# Tuning a minibinder for a Mycobacteriales ATP-binding protein

The target is an ATP-binding protein from Mycobacteriales, or possibly one domain of it.

Target sequence: MTGVGKIEELERNSGAPVELRVVADAEQLPVVRAVAETLAVLGDFTLDDIADIKLVVDEVCSELIAGALPGAELTCAFTVSDVGIRISSSSVLVADQVPKSDSFGWHVLQTLTDSIAMSEQSTPDGTSVSVDVVKRRSNT

Starting minibinder: SRFEIKMKFFAYKLFLKGKSKKEVLEEAIRIAPFADEKEIEKLVKEGGPEAIEKMKKEFKKLL

Co-folded model of the target and the binder:
């Protein structure tokens, strides 16, 4: 099953996403992690999955914040379903600060998630970057 | 540090997938060329199943 198939499956079986918008500032990371943890707890994820979800959010959002333009916002959308959780994170970055897919952090994200994809679009003011991850529920 | 925590989680997930210590070490060195190989070996050893619970407690305190 491809990554596209996993995304479609989650969307079919889920309700409206929970969206969070904060200033792209490292001081906001505890807020983003707390939201992610709360949603994972309410979604009955295992303790191991919750730890993975928190680390995923921390890594993705740290990378986006580190490259964000002054005054840019960080937006996260969380979609929880019976299959797992999808996390879509985005901001506007300085062009040469876009996360690299061969970085250590990206490799860590690949091991923590079932799929990860990044898209970027250049604009006159900066580069719009979106990172989409999917984490399926662990079977116990 | 964040690098150490992430490397330990990386190693742990590979061990869960059934990778051998040699395989995990090779992958860890490949993805972290900036780090000392002996440090990576120490961190991979610390990412084993017995050590993971201690690491989760440290991670909760950090987060």
């Amino acid at each position: 099953m491809t990554g596209v198939g996993k995304i479609e499956e989650l969307e079919r079986n889920s309700g409206a996403p929970v969206e969070l918008r904060v200033v792209a500032d490292a001081e906001q990371l505890p807020v983003v992690r707390a939201v992610a943890e709360t949603l994972a707890v309410l979604g009955d994820f295992t303790l191991d999955d919750i730890a993975d979800i928190k680390l995923v959010v921390d890594e993705v959002c740290s990378e986006l914040i580190a490259g964000a333009l002054p005054g840019a916002e960080l937006t996260c959308a969380f979609t929880v379903s019976d299959v797992g959780i999808r996390i879509s994170s985005s901001s506007v970055l300085v062009a040469d600060q876009v996360p690299k897919s061969d970085s250590f952090g990206w490799h860590v994200l690949q091991t923590l998630t079932d799929s990860i994809a990044m898209s970027e679009q250049s604009t006159p003011d900066g580069t719009s970057v979106s990172v989409d991850v999917v984490k399926r529920r662990s079977n116990t | 540090s964040r690098f150490e925590i992430k490397m330990k989680f990386f190693a742990y997930k590979l061990f869960l997938k059934g990778k051998s210590k040699k395989e995990v070490l090779e992958e860890a060195i490949r993805i972290a060329p900036f780090a000392d190989e002996k440090e990576i070996e120490k961190l991979v050893k610390e990412g084993g199943p017995e050590a993971i619970e201690k690491m989760k407690k440290e991670f909760k305190k950090l987060l």

Every structure here comes from a model, and every effect on binding is predicted from those structures rather than measured.

## Round 1: E39->D

The binder's E39 sits in helix 3 and has no lasting contact with the target. E39->D shortens it while keeping its negative charge.

Relative to the starting design, the replacement gives a roughly equivalent predicted binder. D39 also stays clear of the target, which probably explains why so little changes. The starting design remains the current lead.

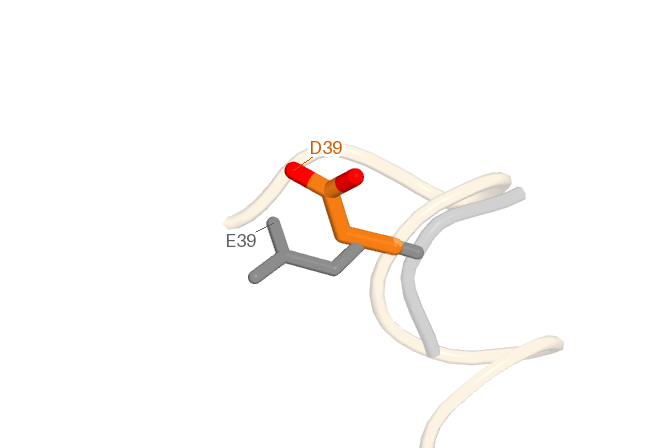
E39->D, with the old side chain in gray and the new one in orange; target residues are blue in close-ups, but none is near enough to appear here. Throughout, dashed lines are the polar contacts of just the one model drawn; the text counts only contacts that most of the models share.

## Round 2: I31->Q and A32->P

In binder helix 2, I31 rests against the target's F104 and H107, while A32 in the following loop just grazes F104. This round pairs I31->Q with A32->P.

If both are applied, predicted binding drops sharply. The model cannot settle on a placement for the binder, so there are no new contacts to read. Polar glutamine may suit the aromatic patch poorly, or proline may distort the loop, but the two effects cannot be separated. Neither replacement is kept.

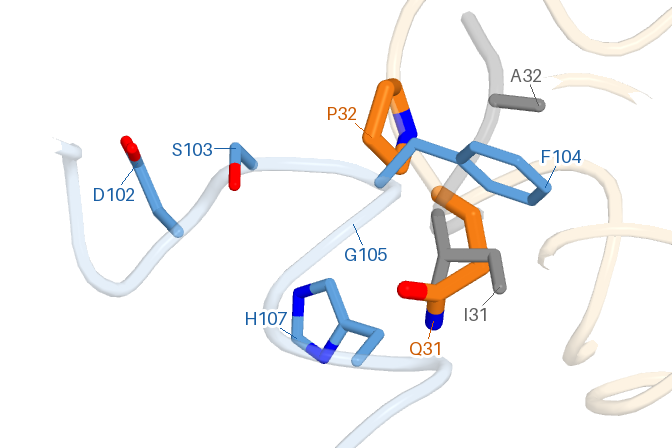
I31->Q and A32->P, overlaid on the earlier design's pose, with target residues D102, S103, F104, G105 and H107.

## Round 3: S20->T

S20 lies in a binder loop and makes no consistent contact with the target. S20->T adds a methyl group.

With threonine present, the binder's hold is expected to stay about the same. T20 does not engage the target either. Elsewhere, binder K13 is no longer close to the like charge of target K135, with no evident benefit. The current lead is unchanged.

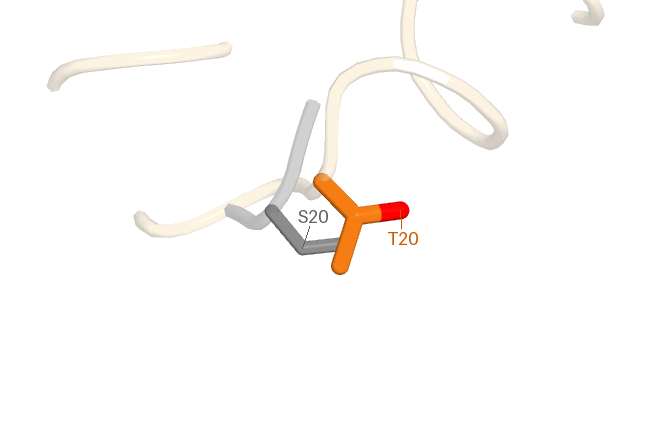
S20->T, with no target residue close enough to show.

## Round 4: F3->W and K6->L

Both positions belong to binder helix 1. F3 leans on target F104, while K6 lies against target L55, E59, F104 and V108 and forms a salt bridge with E59.

The variant with F3->W and K6->L is predicted to bind better. W3 still meets F104, and L6 keeps the lysine's packing partners without the salt bridge. Binder R2 now pairs with target E59 and is clear of the positive target R33, and binder A32 settles against F104.

A larger ring and a nonpolar leucine plausibly suit the greasy surface around F104, though neither can be credited alone. Both go into the current lead.

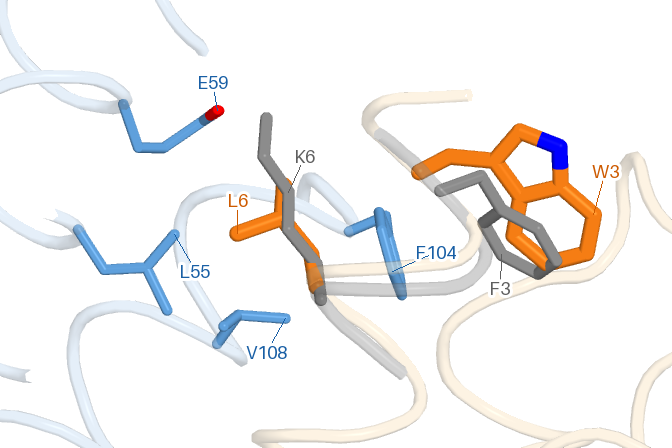
F3->W and K6->L, with target residues L55, E59, F104 and V108.

## Round 5: F10->L and F59->M

F10 in binder helix 1 touches target V108 and T111, and F59 in helix 3 touches target K54 and L55. F10->L and F59->M trade both rings for nonaromatic hydrophobic side chains.

Relative to the current lead, the pair makes a poorer predicted binder. L10 keeps the same partners, but M59 reaches only L55, and binder A32 loses target F104. Binder L14 gains contact with T111, and binder K17 hydrogen bonds to its backbone. These gains apparently fail to make up for the broad surface of one or both rings. Both phenylalanines stay.

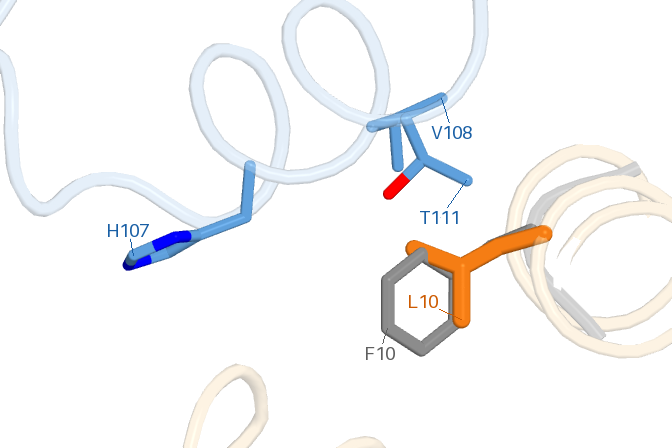
F10->L, with target residues H107, V108 and T111.

## Round 6: L6->I

The binder's L6 nestles among target L55, E59, F104 and V108. L6->I keeps its size but moves the branch point next to the backbone.

If this replacement is made, computed binding falls a long way, and no reliable bound arrangement emerges. Branching so near the backbone is less comfortable in a helix and may also fit this spot badly. L6 is retained.

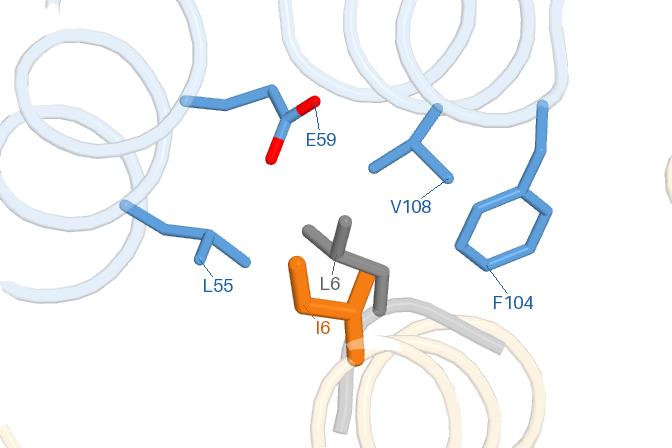
L6->I, with target residues L55, E59, F104 and V108.

## Round 7: F59->Y and L63->W

Binder F59 contacts target K54 and L55. At the chain's end, L63 lies against target R33 and K54, with a backbone hydrogen bond to R33. F59->Y and L63->W enlarge both side chains.

With both present, the modelled grip holds about steady. Y59 touches L55 and hydrogen bonds to its backbone, while W63 spreads over target R33, K54, L55 and D58 without the earlier hydrogen bond. Gains and losses may cancel, or contacts near a flexible terminus may be worth little. The current lead stands.

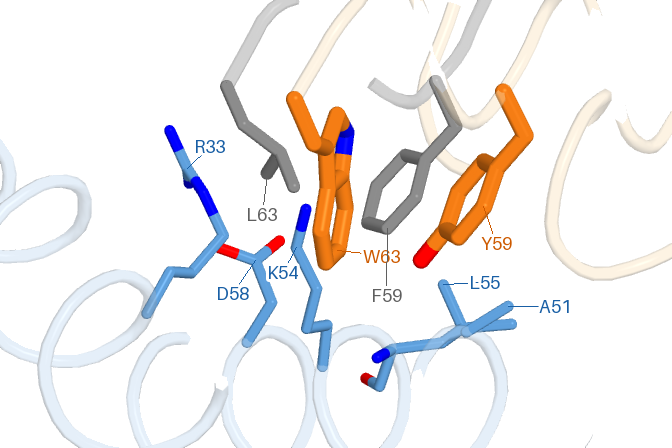
F59->Y and L63->W, with target residues R33, A51, K54, L55 and D58.

## Round 8: K13->M and K60->R

K13 in binder helix 1 forms a salt bridge with target D52 and lies along target T111 and L112, near the positive K135. Binder K60, in helix 3, only brushes target K54. K13->M removes a charge, while K60->R preserves one.

This variant is predicted to bind far worse, and its position on the target becomes uncertain. Losing the bridge to D52 is a plausible cause, although K13->M is not tested alone. Both lysines stay.

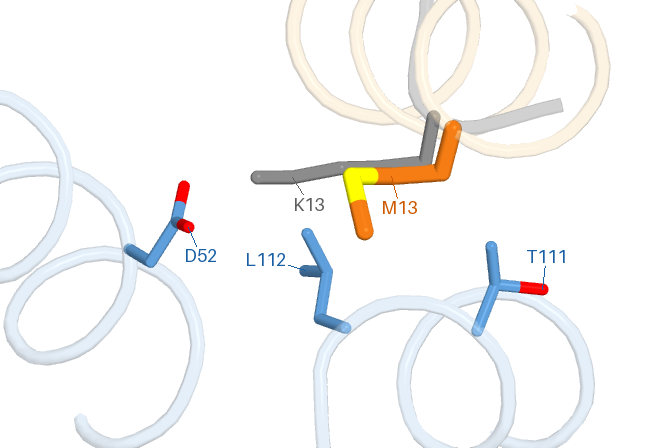
K13->M, with target residues D52, T111 and L112.

## Round 9: L6->Y

L6->Y puts an aromatic ring where the binder's leucine meets target L55, E59, F104 and V108.

Compared with the current lead, the result is a much poorer predicted binder. The model finds no convincing way to dock it. Tyrosine is probably too bulky and rigid for the space between these target residues, and the replacement is dropped.

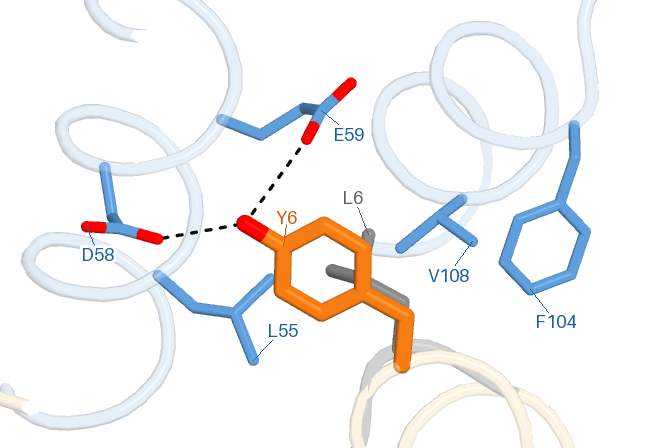
L6->Y, with target residues L55, D58, E59, F104 and V108.

## Round 10: F9->R

F9 in binder helix 1 rests on target L55. F9->R exchanges its ring for a long, positively charged side chain.

If arginine takes this position, predicted binding goes up. R9 forms salt bridges with target D48 and D52, hydrogen bonds to the D48 backbone, and lies against target L55 and L112. Binder I5 also picks up L55, while binder F59 leaves K54 and L55, and binder L63 stops packing against target R33.

Arginine seems to match this mixed surface, with its stem on the leucines and its tip at the aspartates. R9 joins the current lead.

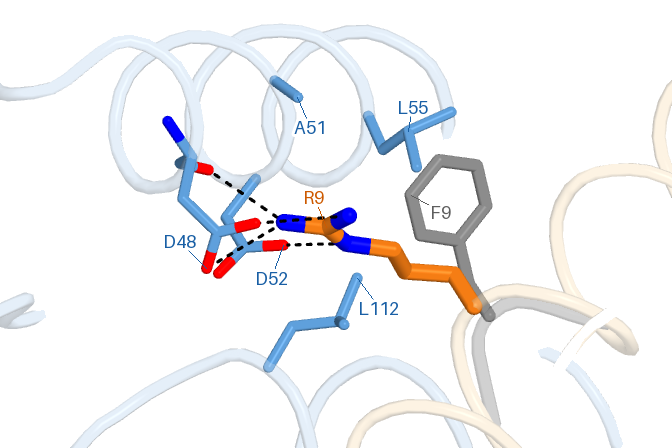
F9->R, with target residues D48, A51, D52, L55 and L112.

## Round 11: I31->Y

I31 in binder helix 2 touches both F104 and H107 of the target. I31->Y offers them a larger, aromatic neighbor.

With tyrosine present, the binder's hold is expected to loosen greatly. Y31 keeps H107 but loses F104. Farther off, binder R2 loses a hydrogen bond to target S62, and binder R9 slips off target L112. The ring may fit poorly enough to shift the whole binder. I31 stays.

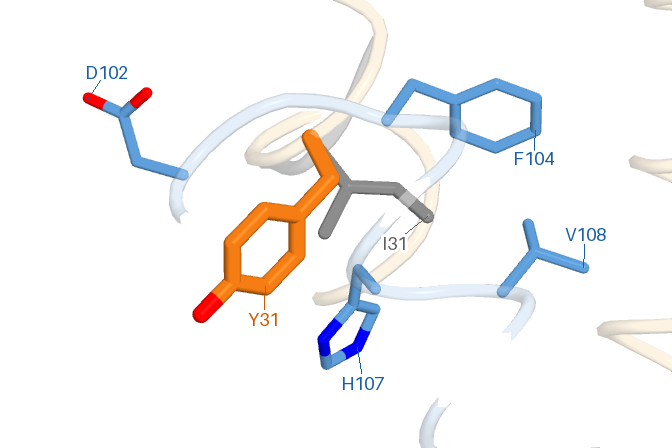
I31->Y, with target residues D102, F104, H107 and V108.

## Round 12: G48->L

The binder's G48 sits in helix 3, without any persistent target contact. G48->L gives it a sizable nonpolar side chain.

The G48->L variant is predicted to bind better. The contacts do not explain this: L48 stays off the target, and binder L6 even loses touch with target L55 and E59. Leucine favors helices much more than glycine does, so it may steady the binder's fold. This variant becomes the current lead.

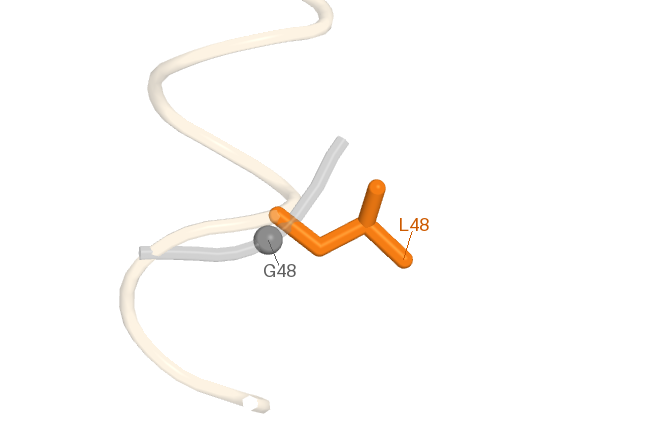
G48->L, with no target residue near enough to draw.

## Round 13: K21->E

K21 in binder helix 2 has no regular partner on the target. K21->E reverses its charge.

Against the current lead, this yields an about equally good predicted binder. E21 finds no partner either, so the charge here probably matters little. The replacement is not carried forward.

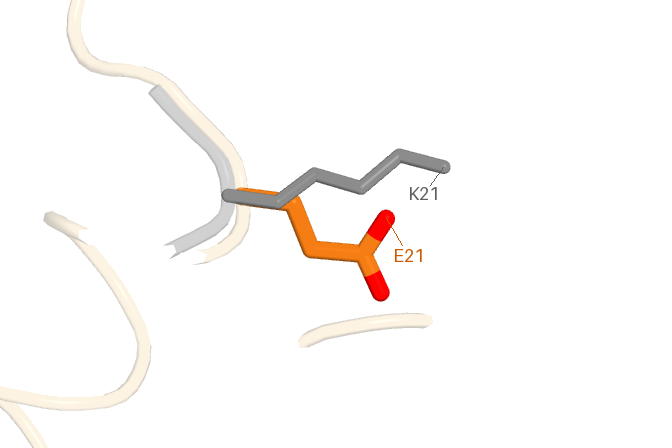
K21->E, with no target residue within drawing range.

## Round 14: L6->I

L6->I comes up again, now in a binder carrying R9 and L48. In this setting, L6 touches target F104 and V108.

If isoleucine is put in, computed binding goes down steeply. I6 reaches the same residues, but binder W3 loses F104 and binder Y12 stops packing against target D48. Together with round 6, this suggests that isoleucine's shape disturbs how helix 1 lies on the target. Leucine stays.

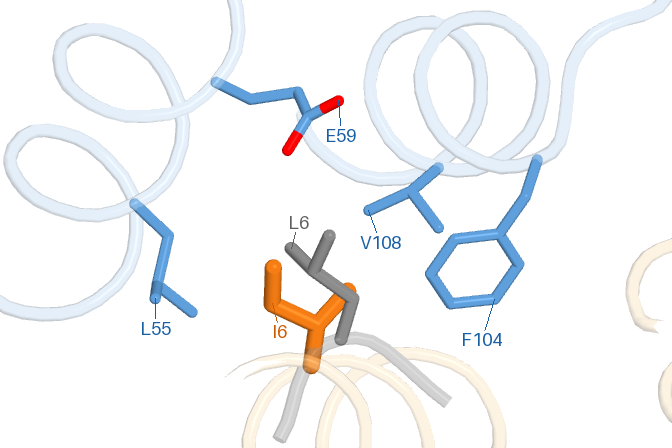
L6->I, shown beside target residues L55, E59, F104 and V108.

## Round 15: L6->E

L6->E places a negative charge where the binder's leucine meets target F104 and V108.

With glutamate present, the modelled hold loosens. E6 lies against target L55, F104 and V108, but is close to the negative target E59. Binder R9 loses its bonds to target D48 and its contact with L112, while binder K56 pairs with D48 instead.

Charge repulsion is a likely cost. The setback is smaller than with isoleucine or tyrosine, perhaps because glutamate, like leucine and the original lysine, has neither an early branch nor a ring. The current lead keeps L6.

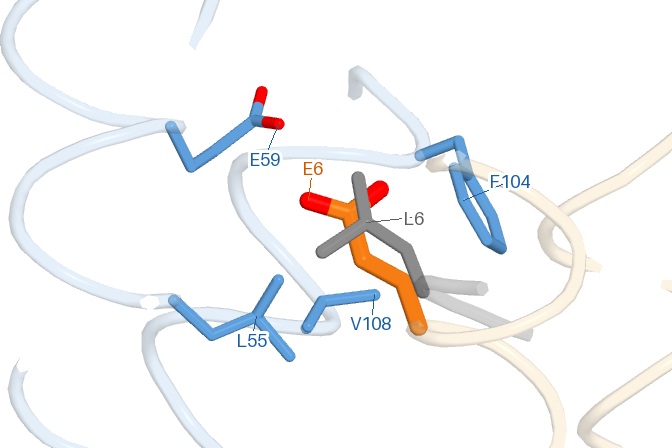
L6->E, with target residues L55, E59, F104 and V108.

## Round 16: G47->A

G47 in binder helix 3 makes no stable contact with the target. G47->A adds a methyl group.

The G47->A variant is expected to bind better. A47 does not meet the target, though binder L6 regains target L55. As with G48->L, replacing a flexible glycine may firm up the helix and help the interface indirectly. A47 is kept.

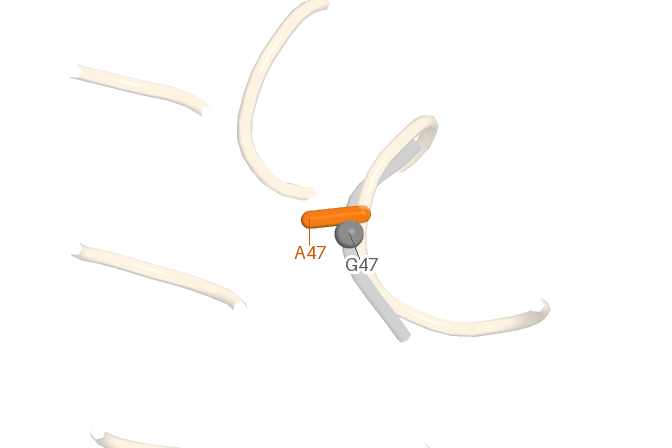
G47->A, with no target residue close enough to appear.

## The resulting design

The best design overall carries F3->W, K6->L, F9->R, G47->A and G48->L. It is predicted to bind far better than the starting design, and its interface is modelled with confidence.

Final sequence: SRWEILMKRFAYKLFLKGKSKKEVLEEAIRIAPFADEKEIEKLVKEALPEAIEKMKKEFKKLL

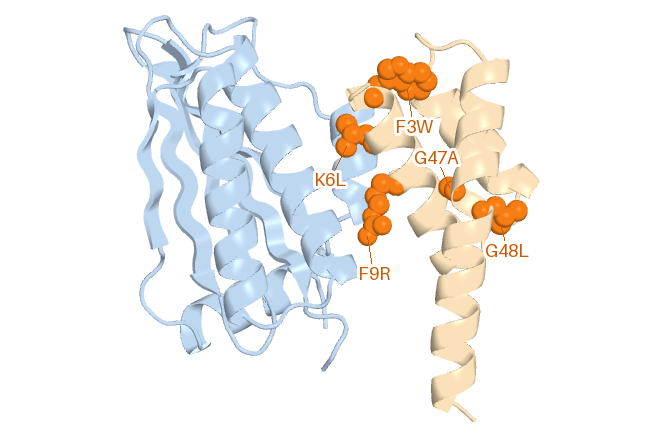
The whole final complex, with the target in pale blue, the binder in pale orange and the side chains that differ from the start as orange spheres.

## What this target wants

The predictions favor a close hydrophobic fit around target F104, supplied by binder W3, L6 and M7 in helix 1, together with I31, A32 and F34. Binder F10 extends that surface to target V108 and T111. Shape appears to matter as much as greasiness. At binder position 6, leucine is preferred to glutamate and strongly preferred to isoleucine or tyrosine, while at position 31, isoleucine does far better than tyrosine.

Opposite the target's acidic D48 and D52, the predictions favor long, positive side chains. Binder R9 bridges to both and K13 to D52, each also resting on target L112, and binder Y12 adds a hydrogen bond to D48. Removing the K13 charge or the F10 and F59 rings looks risky, although that evidence comes only from paired replacements.

Away from the interface, the predictions favor helix-forming alanine and leucine over glycine at binder positions 47 and 48. The replacements tried at 20, 21 and 39, and the larger aromatics at 59 and 63, leave predicted binding about where it is.